Substitutions in a minibinder against a bacterial cold shock domain-containing protein

The target is a bacterial cold shock domain-containing protein, or one domain of it: MQTVVKKWFRDKDSGILDNGSGPDIIVLKADLVNCQFLKVGATVEFECHSGDQRIIAKKVKLAQQFKGTKQKNEQRKPKEFRYGVMT

The starting design is a helical minibinder of 82 residues: SSSDDDDKGEEAYRLAIKTAVDEAEKKLKAKGVSYSKEEIEADAYKIAKQNGLDTAKDIRENYENFVDAVAEDLIKKAKAKS

Co-folded model of the target and the binder:
């Protein structure tokens, strides 16, 4: 699943992921993969796990947001190709 | 109209990294761990990439987290060398 980091609390080594209209998803530093914290606004991939009264994110990692990956599909950005812009 | 503008973001990023390196060095010395600034800087670039810190603004907004992450990584490496 993917969502956006809503908050990160350095003093608690934890954060909150956006869940739309649902309850906030809790993320712990111990459950991060290949990163040490989450910047607010980053997109992450995670697995949802139901706790007591809360949704806990596990195996949380940064989504492929850096452009170097480019998704590897040949699909270009067709909206950027405009026929009549100059002529 | 200057063709040199491509490097302005990169220079700001490198400066932000170096500032964080100086702070991480202080934390490491407080823990009795010694690395050269070049070694700390190399680790800082790795940590920044791992955490998706692509701009100087990213580093500045996440400064304390970033410095802590760099220092923790190097302390861990120092223990592994012992």
């Amino acid at each position: 699943m993917q969502t956006v980091v809503k908050k990160w609390f350095r003093d608690k080594d934890s954060g909150i992921l956006d869940n739309g209209s649902g309850p906030d998803i809790i993320v712990l530093k111990a459950d991060l993969v290949n990163c040490q914290f989450l910047k607010v606004g980053a997109t992450v991939e995670f697995e949802c796990h139901s706790g007591d009264q809360r949704i806990i994110a596990k195996k949380v990692k940064l989504a492929q947001q850096f452009k170097g990956t480019k998704q590897k599909n040949e699909q270009r950005k067709p909206k950027e190709f405009r026929y009549g812009v100059m002529t | 109209s200057s063709s040199d503008d491509d490097d302005k973001g990169e220079e700001a990023y490198r400066l932000a990294i170096k500032t964080a390196v100086d702070e991480a060095e202080k934390k490491l010395k407080a823990k009795g761990v010694s690395y050269s600034k070049e070694e700390i800087e190399a680790d800082a670039y790795k940590i920044a990439k791992q955490n998706g810190l692509d701009t100087a603004k990213d580093i500045r907004e996440n400064y304390e987290n970033f410095v802590d992450a760099v220092a923790e990584d190097l302390i861990k490496k120092a223990k592994a060398k012992s």

The starting site centres on a target loop carrying Cys35, Gln36, Phe37 and Lys39. Binder Asn51 hydrogen-bonds to the backbone of this loop, while binder Leu53, Asn62, Asn65 and Ala69 gather around target Phe37. Salt bridges flank the patch, joining binder Asp58 to target Lys39, Glu64 and Asp68 to target Arg10, and Glu72 to target Lys29.

All structures and binding outcomes here are computed predictions, not measurements. Each candidate is made from, and compared with, the best design so far, called the parent.

Candidate 1. Asp4→Phe/Gly9→Ala changes two residues in binder helix 1, neither in steady contact with the target. The pair is expected to strengthen the complex, and it is carried forward. The new side chains don't engage the target either, but the pose shifts, bringing binder Lys27 near target Arg10. Neighbouring positive charges hardly explain a gain. Alanine may steady the helix better than glycine, though the two substitutions can't be separated.

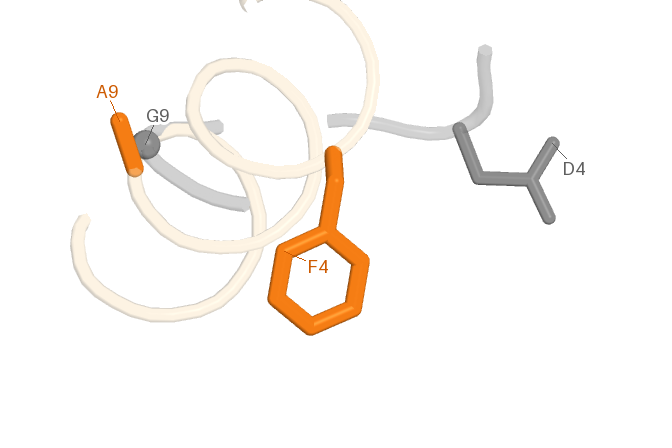
Asp4→Phe/Gly9→Ala, with the old binder laid onto the new pose; old side chains are gray, new ones orange, and target residues blue when near enough to draw, which none is here. These views use one predicted model apiece and draw its polar contacts as dashes; the discussion ignores those that don't recur across predictions.

Candidate 2. Ala16→Gln replaces another helix 1 residue with no lasting target contact. Once it is made, the binder is predicted to grip about as tightly as the parent, which stays. Gln16 finds no partner, and although the shifted pose lets binder Gln50 hydrogen-bond to target Asn34, this apparently adds little.

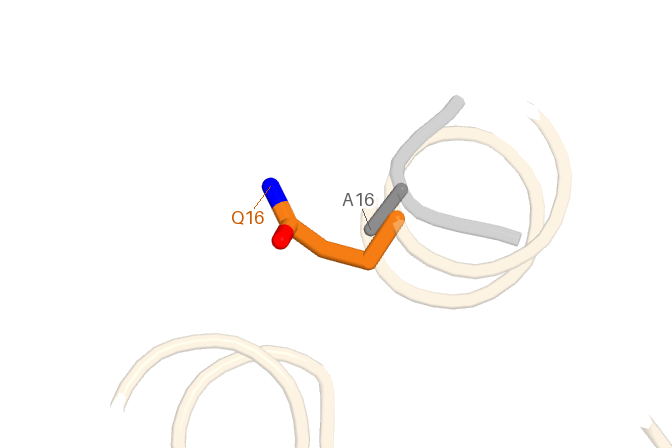
Ala16→Gln, with no target residue near enough to draw.

Candidate 3. Asn65→Asp alters a helix 3 residue lying against target Arg10 and Phe37. The change does not alter predicted affinity and is dropped. Aspartate touches the same residues without forming a salt bridge, and binder Lys27 moves away from Arg10. The similar size and shape of the two side chains probably preserve the fit.

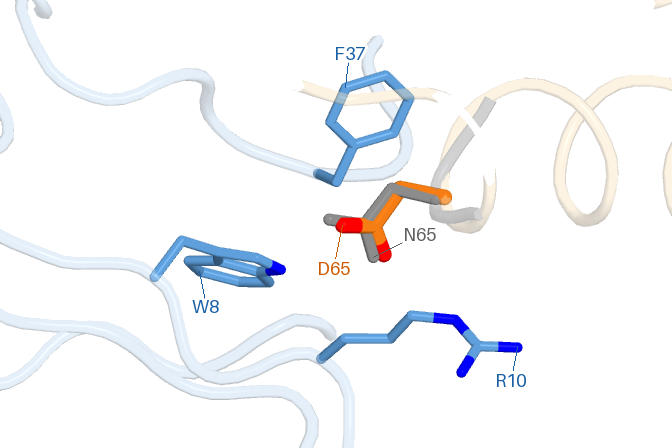
Asn65→Asp beside target Trp8, Arg10 and Phe37.

Candidate 4. Tyr63→Met/Glu64→Pro changes neighbours in helix 3. Tyr63 has no steady target contact, while Glu64 rests against target Arg10 and pairs with its charge. Here the substitutions keep modelled binding steady, so the parent stays. In a shifted pose, Pro64 still touches Arg10 but loses the salt bridge, and Met63 makes no contact. Something may offset that loss, but the contacts don't show what.

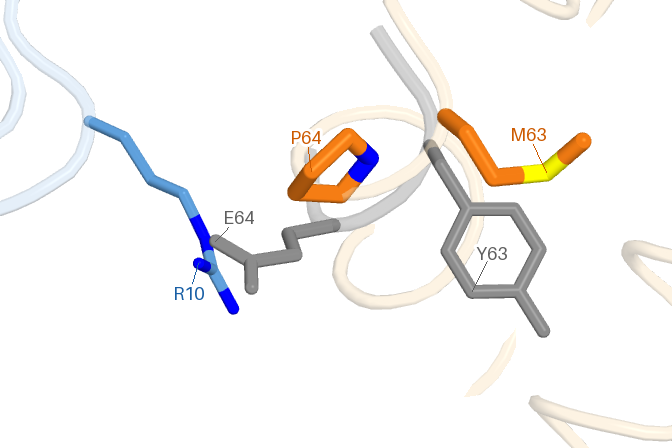
Tyr63→Met/Glu64→Pro with target Arg10.

Candidate 5. Lys49→Arg keeps the positive charge at a helix 2 position that has no steady partner on the target. The resulting complex is predicted to hold together more tightly, and this candidate becomes the parent. The pose shifts, and Arg49 meets Asn73 and Glu74 in the target's C-terminal stretch. Helix 1 joins in: binder Glu10 forms a salt bridge with target Arg76, Tyr13 lies against that same arginine, and Arg14 touches target Lys79. The gain plausibly comes from this broader interface more than from the contacts of Arg49 itself.

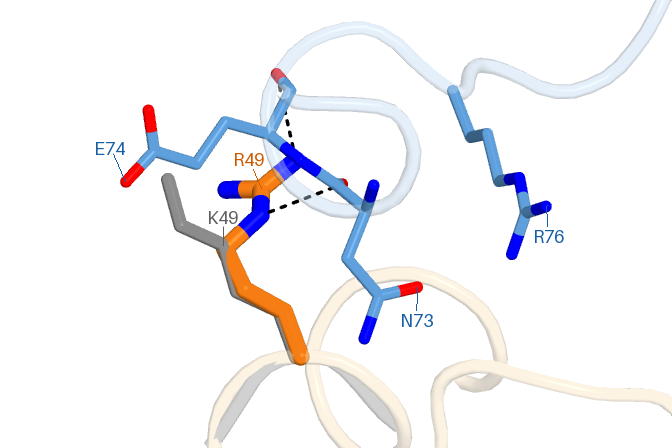
Lys49→Arg with target Asn73, Glu74 and Arg76, the old binder laid onto the new pose.

Candidate 6. Tyr13→Val removes a helix 1 side chain that hydrogen-bonds to target Asn73 and lies against Arg76. Note that this is expected to weaken the complex, so tyrosine stays. Valine makes no steady contact, and as the pose moves, binder Arg14, Glu41 and Tyr45 lose target Lys79, Pro78 and Arg76, respectively. A short, branched side chain likely lacks the reach to hold this stretch in place, and it has no hydroxyl to offer.

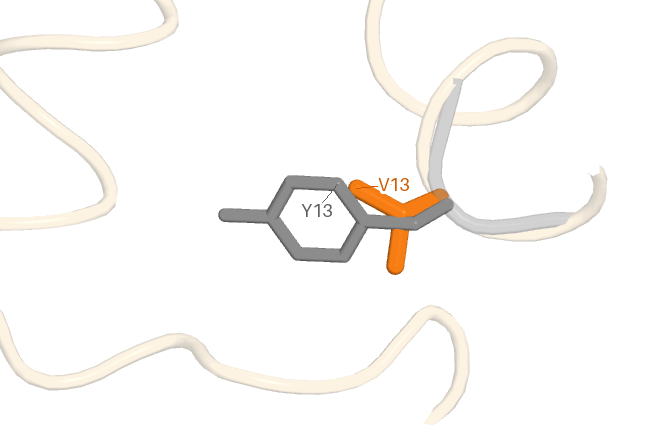
Tyr13→Val, the old binder laid onto the new pose, with no target residue in drawing range.

Candidate 7. Glu23→Tyr/Arg49→Glu combines a helix 1 position that lacks target contacts with the arginine touching target Asn73 and Glu74. With both made, the binder is predicted to grip more loosely than the parent, and neither is kept. Neither new residue engages the target, and binder Asp54 loses its hydrogen bond to Asn73. Repulsion between Glu49 and target Glu74 is a reasonable guess, but Tyr23 could also contribute.

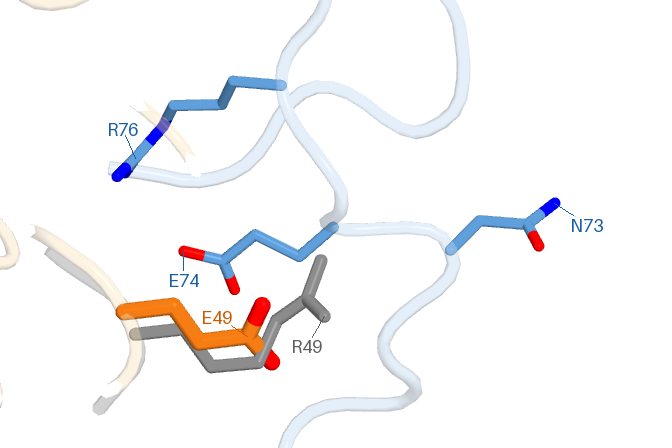
Arg49→Glu with target Asn73, Glu74 and Arg76.

Candidate 8. Asn51→Met/Asn65→Gln changes the original patch. Asn51, in helix 2, touches target Cys35 and Phe37 and hydrogen-bonds to the Gln36 side chain and the backbone of Gln36 and Phe37. Asn65 contacts target Arg10 and Phe37. Together the changes sharply decrease predicted affinity and are discarded. The variant can't be placed reliably on the target, so its contacts are unknown. Methionine cannot reproduce the amide's hydrogen bonds, a likely cause, though the longer glutamine may also fit poorly.

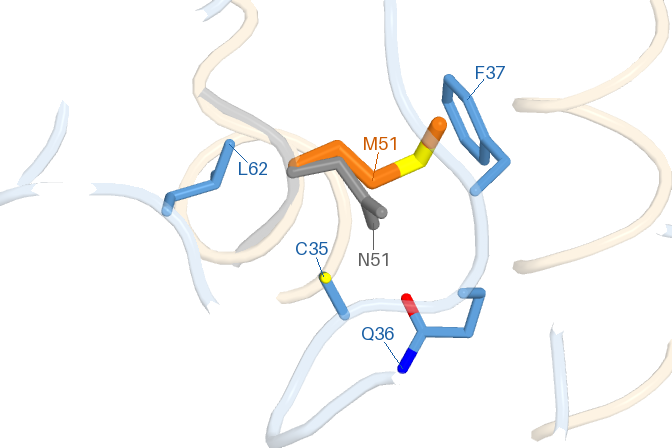
Asn51→Met with target Cys35, Gln36, Phe37 and Leu62, the variant laid onto the parent's pose.

Candidate 9. Arg49→Ser shortens the side chain that touches target Asn73 and Glu74. This variant is computed to bind about as tightly as the parent, which keeps its arginine. Serine makes no steady target contact, so those made by Arg49 seem dispensable, even though introducing it helped in candidate 5.

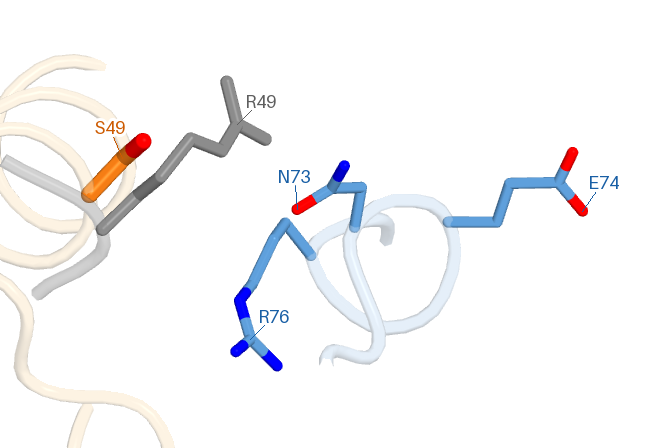
Arg49→Ser with target Asn73, Glu74 and Arg76.

Candidate 10. Asp54→Leu sits in the loop between binder helices 2 and 3, where aspartate hydrogen-bonds to target Asn73 and, through its backbone, to Arg76. Here the substitution raises predicted binding and gives a new parent. The pose shifts, and Leu54 makes a backbone-to-backbone hydrogen bond with target Gly84. Helix 1 releases target Arg76 and Lys79 for residues nearer the C-terminus: binder Asp6 touches Val85, Asp7 forms a salt bridge with Arg82, and Tyr13 lies against Tyr83. Since the new hydrogen bond doesn't use leucine's side chain, the effect is probably indirect, favoring an arrangement with the target's more hydrophobic end.

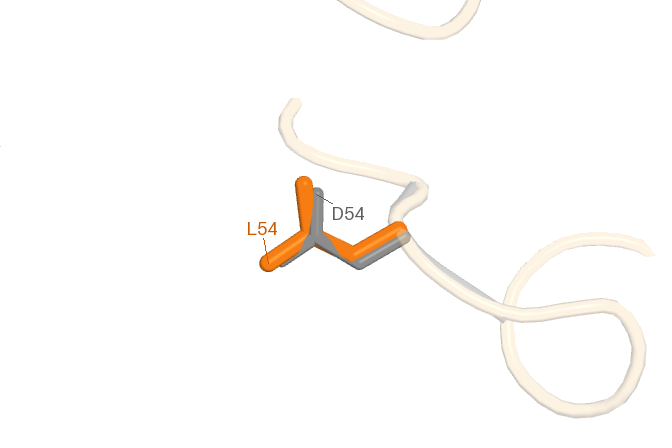
Asp54→Leu, the old binder laid onto the new pose, with no target residue close enough to show.

Candidate 11. Asp7→Pro/Glu64→Pro replaces acids in helices 1 and 3 that form salt bridges with target Arg82 and Arg10, respectively. The pair is expected to weaken the complex greatly and is dropped. Both bridges disappear, although Pro64 still touches Arg10. In the shifted pose, binder Asp6 also loses target Val85, and binder Glu10 loses Arg82. Lost charge pairing and proline's constraints on a helical backbone could both matter, at either position.

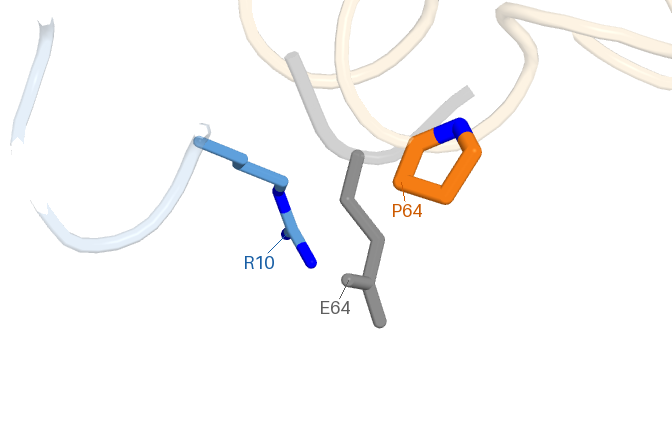
The Glu64→Pro half of the pair, with target Arg10.

Candidate 12. Lys18→Arg/Glu38→Asp makes conservative swaps in helices 1 and 2, at positions without steady target contacts. Once they are made, the modelled grip is about the same, and the parent stays. Both new residues remain off the interface and keep the old charges, which probably explains the lack of effect.

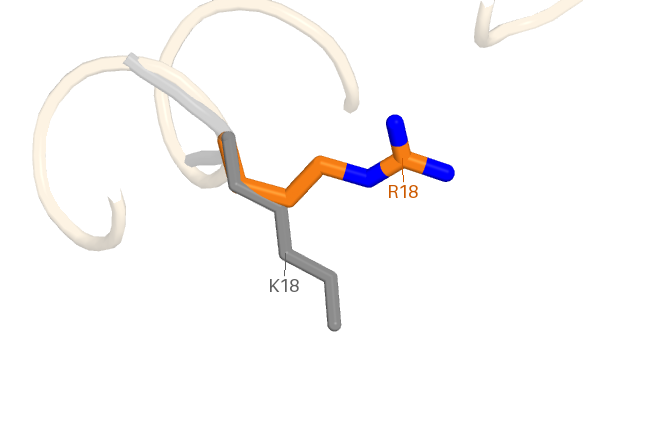
Lys18→Arg, with no target residue near enough to draw.

Candidate 13. Asn62→Trp enlarges a helix 3 residue tucked against target Phe37 and Lys39. The change greatly decreases predicted affinity and is not kept. Tryptophan retains those neighbours and also reaches target Trp8 and Val40, so the contacts alone don't explain the loss. The bulky ring may crowd a patch that already fits closely.

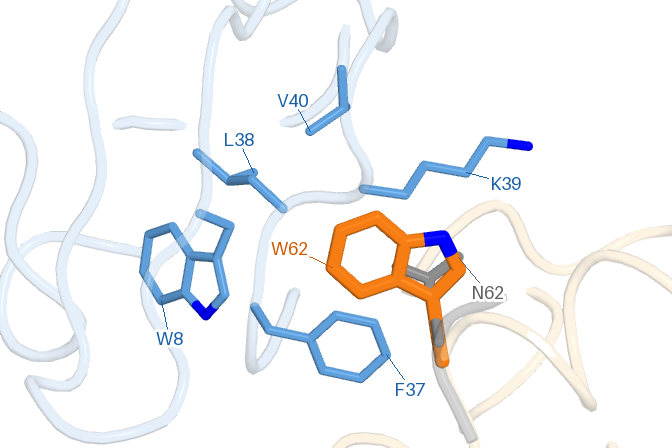
Asn62→Trp among target Trp8, Phe37, Leu38, Lys39 and Val40.

Candidate 14. Glu64→Pro/Lys77→Arg changes a salt-bridge partner of target Arg10 along with a helix 3 lysine that has no steady target contact. Here the pair lowers computed binding, and the parent stays. Pro64 touches Arg10 without pairing with its charge, while Arg77 remains off the interface. That makes position 64 the likelier cause, though this candidate doesn't isolate it.

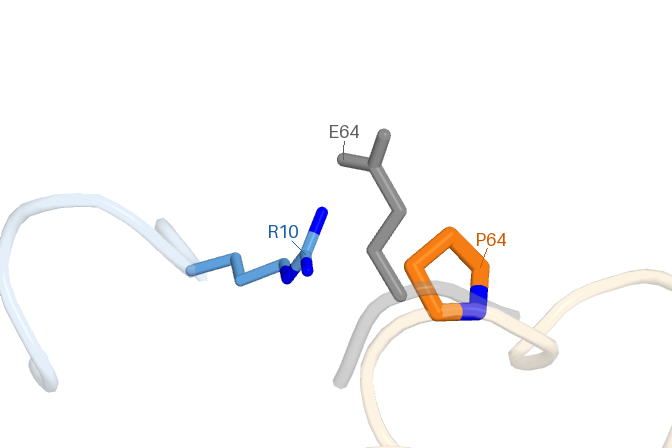
Glu64→Pro beside target Arg10.

Candidate 15. Asp6→Ser changes the helix 1 residue resting against target Val85. The variant is predicted to bind less tightly than the parent, so aspartate stays. Serine still touches Val85, leaving no lost contact to blame. Possibly the negative charge helps attract nearby target Arg82 without a direct salt bridge.

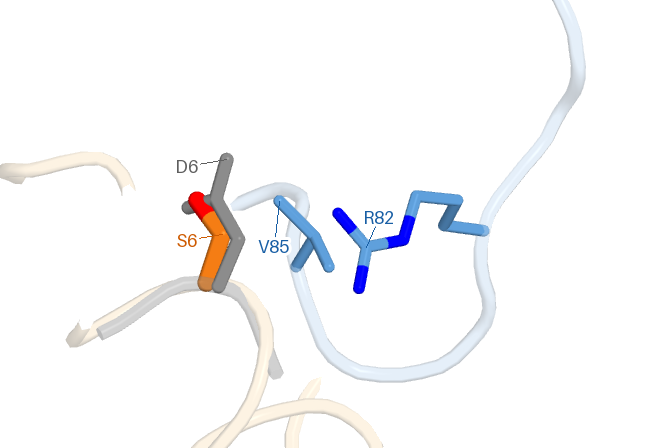
Asp6→Ser with target Arg82 and Val85.

Candidate 16. Glu64→Pro now comes alone, replacing the glutamate paired with target Arg10. It is expected to weaken the complex greatly and is dropped. Proline again keeps the contact but loses the salt bridge, and it also lacks a backbone NH. Yet the same substitution is tolerated in candidate 4 and costs less in candidate 14, so its price seems to depend on the parent and on accompanying changes.

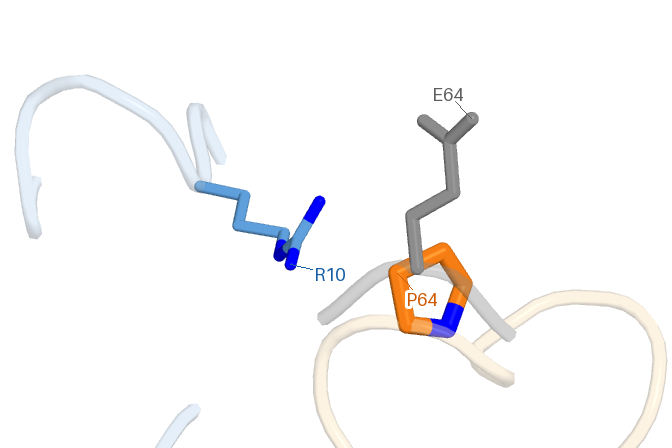
The single substitution Glu64→Pro with target Arg10.

The best design overall is candidate 10, carrying Asp4→Phe/Gly9→Ala/Lys49→Arg/Asp54→Leu. It is predicted to bind far better than the start, with a confidently modelled interface.

Its sequence is: SSSFDDDKAEEAYRLAIKTAVDEAEKKLKAKGVSYSKEEIEADAYKIARQNGLLTAKDIRENYENFVDAVAEDLIKKAKAKS

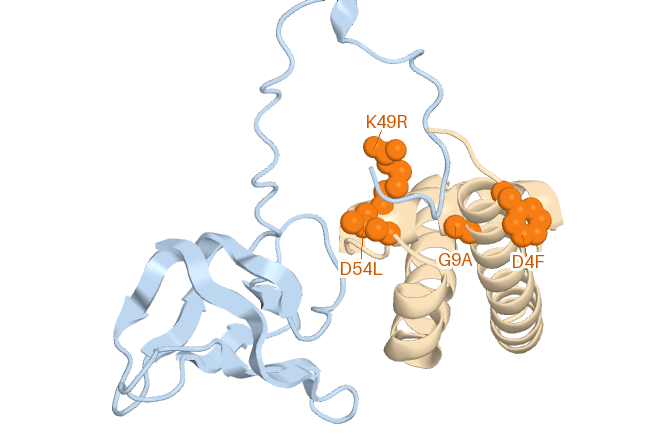
The whole final complex, with the target pale blue, the binder pale orange, and side chains that differ from the start as orange spheres.

The predictions favor a binder that holds both the target's Phe37 loop and its C-terminal end. At the loop, they favor a hydrogen-bonding asparagine at binder position 51, nonpolar Leu53 and Ala69 against the ring, and compact side chains at 62 and 65, with asparagine or aspartate serving at 65. Acids at 58, 64, 68 and 72 match the surrounding positive charges, though only 64 is probed here.

At the C-terminal end, the favored design keeps binder Asp6, Asp7 and Glu10 acidic near target Arg82 and sets Tyr13, Tyr45 and Arg49 against target Tyr83. Binder Leu54 pairs its backbone with target Gly84, and Thr55 touches target Met86. The predictions argue against tryptophan at 62, serine at 6 and, in this background, proline at 64. Valine at 13 is disfavored in the earlier pose, while methionine at 51, glutamate at 49 and proline at 7 are suspect only from paired substitutions.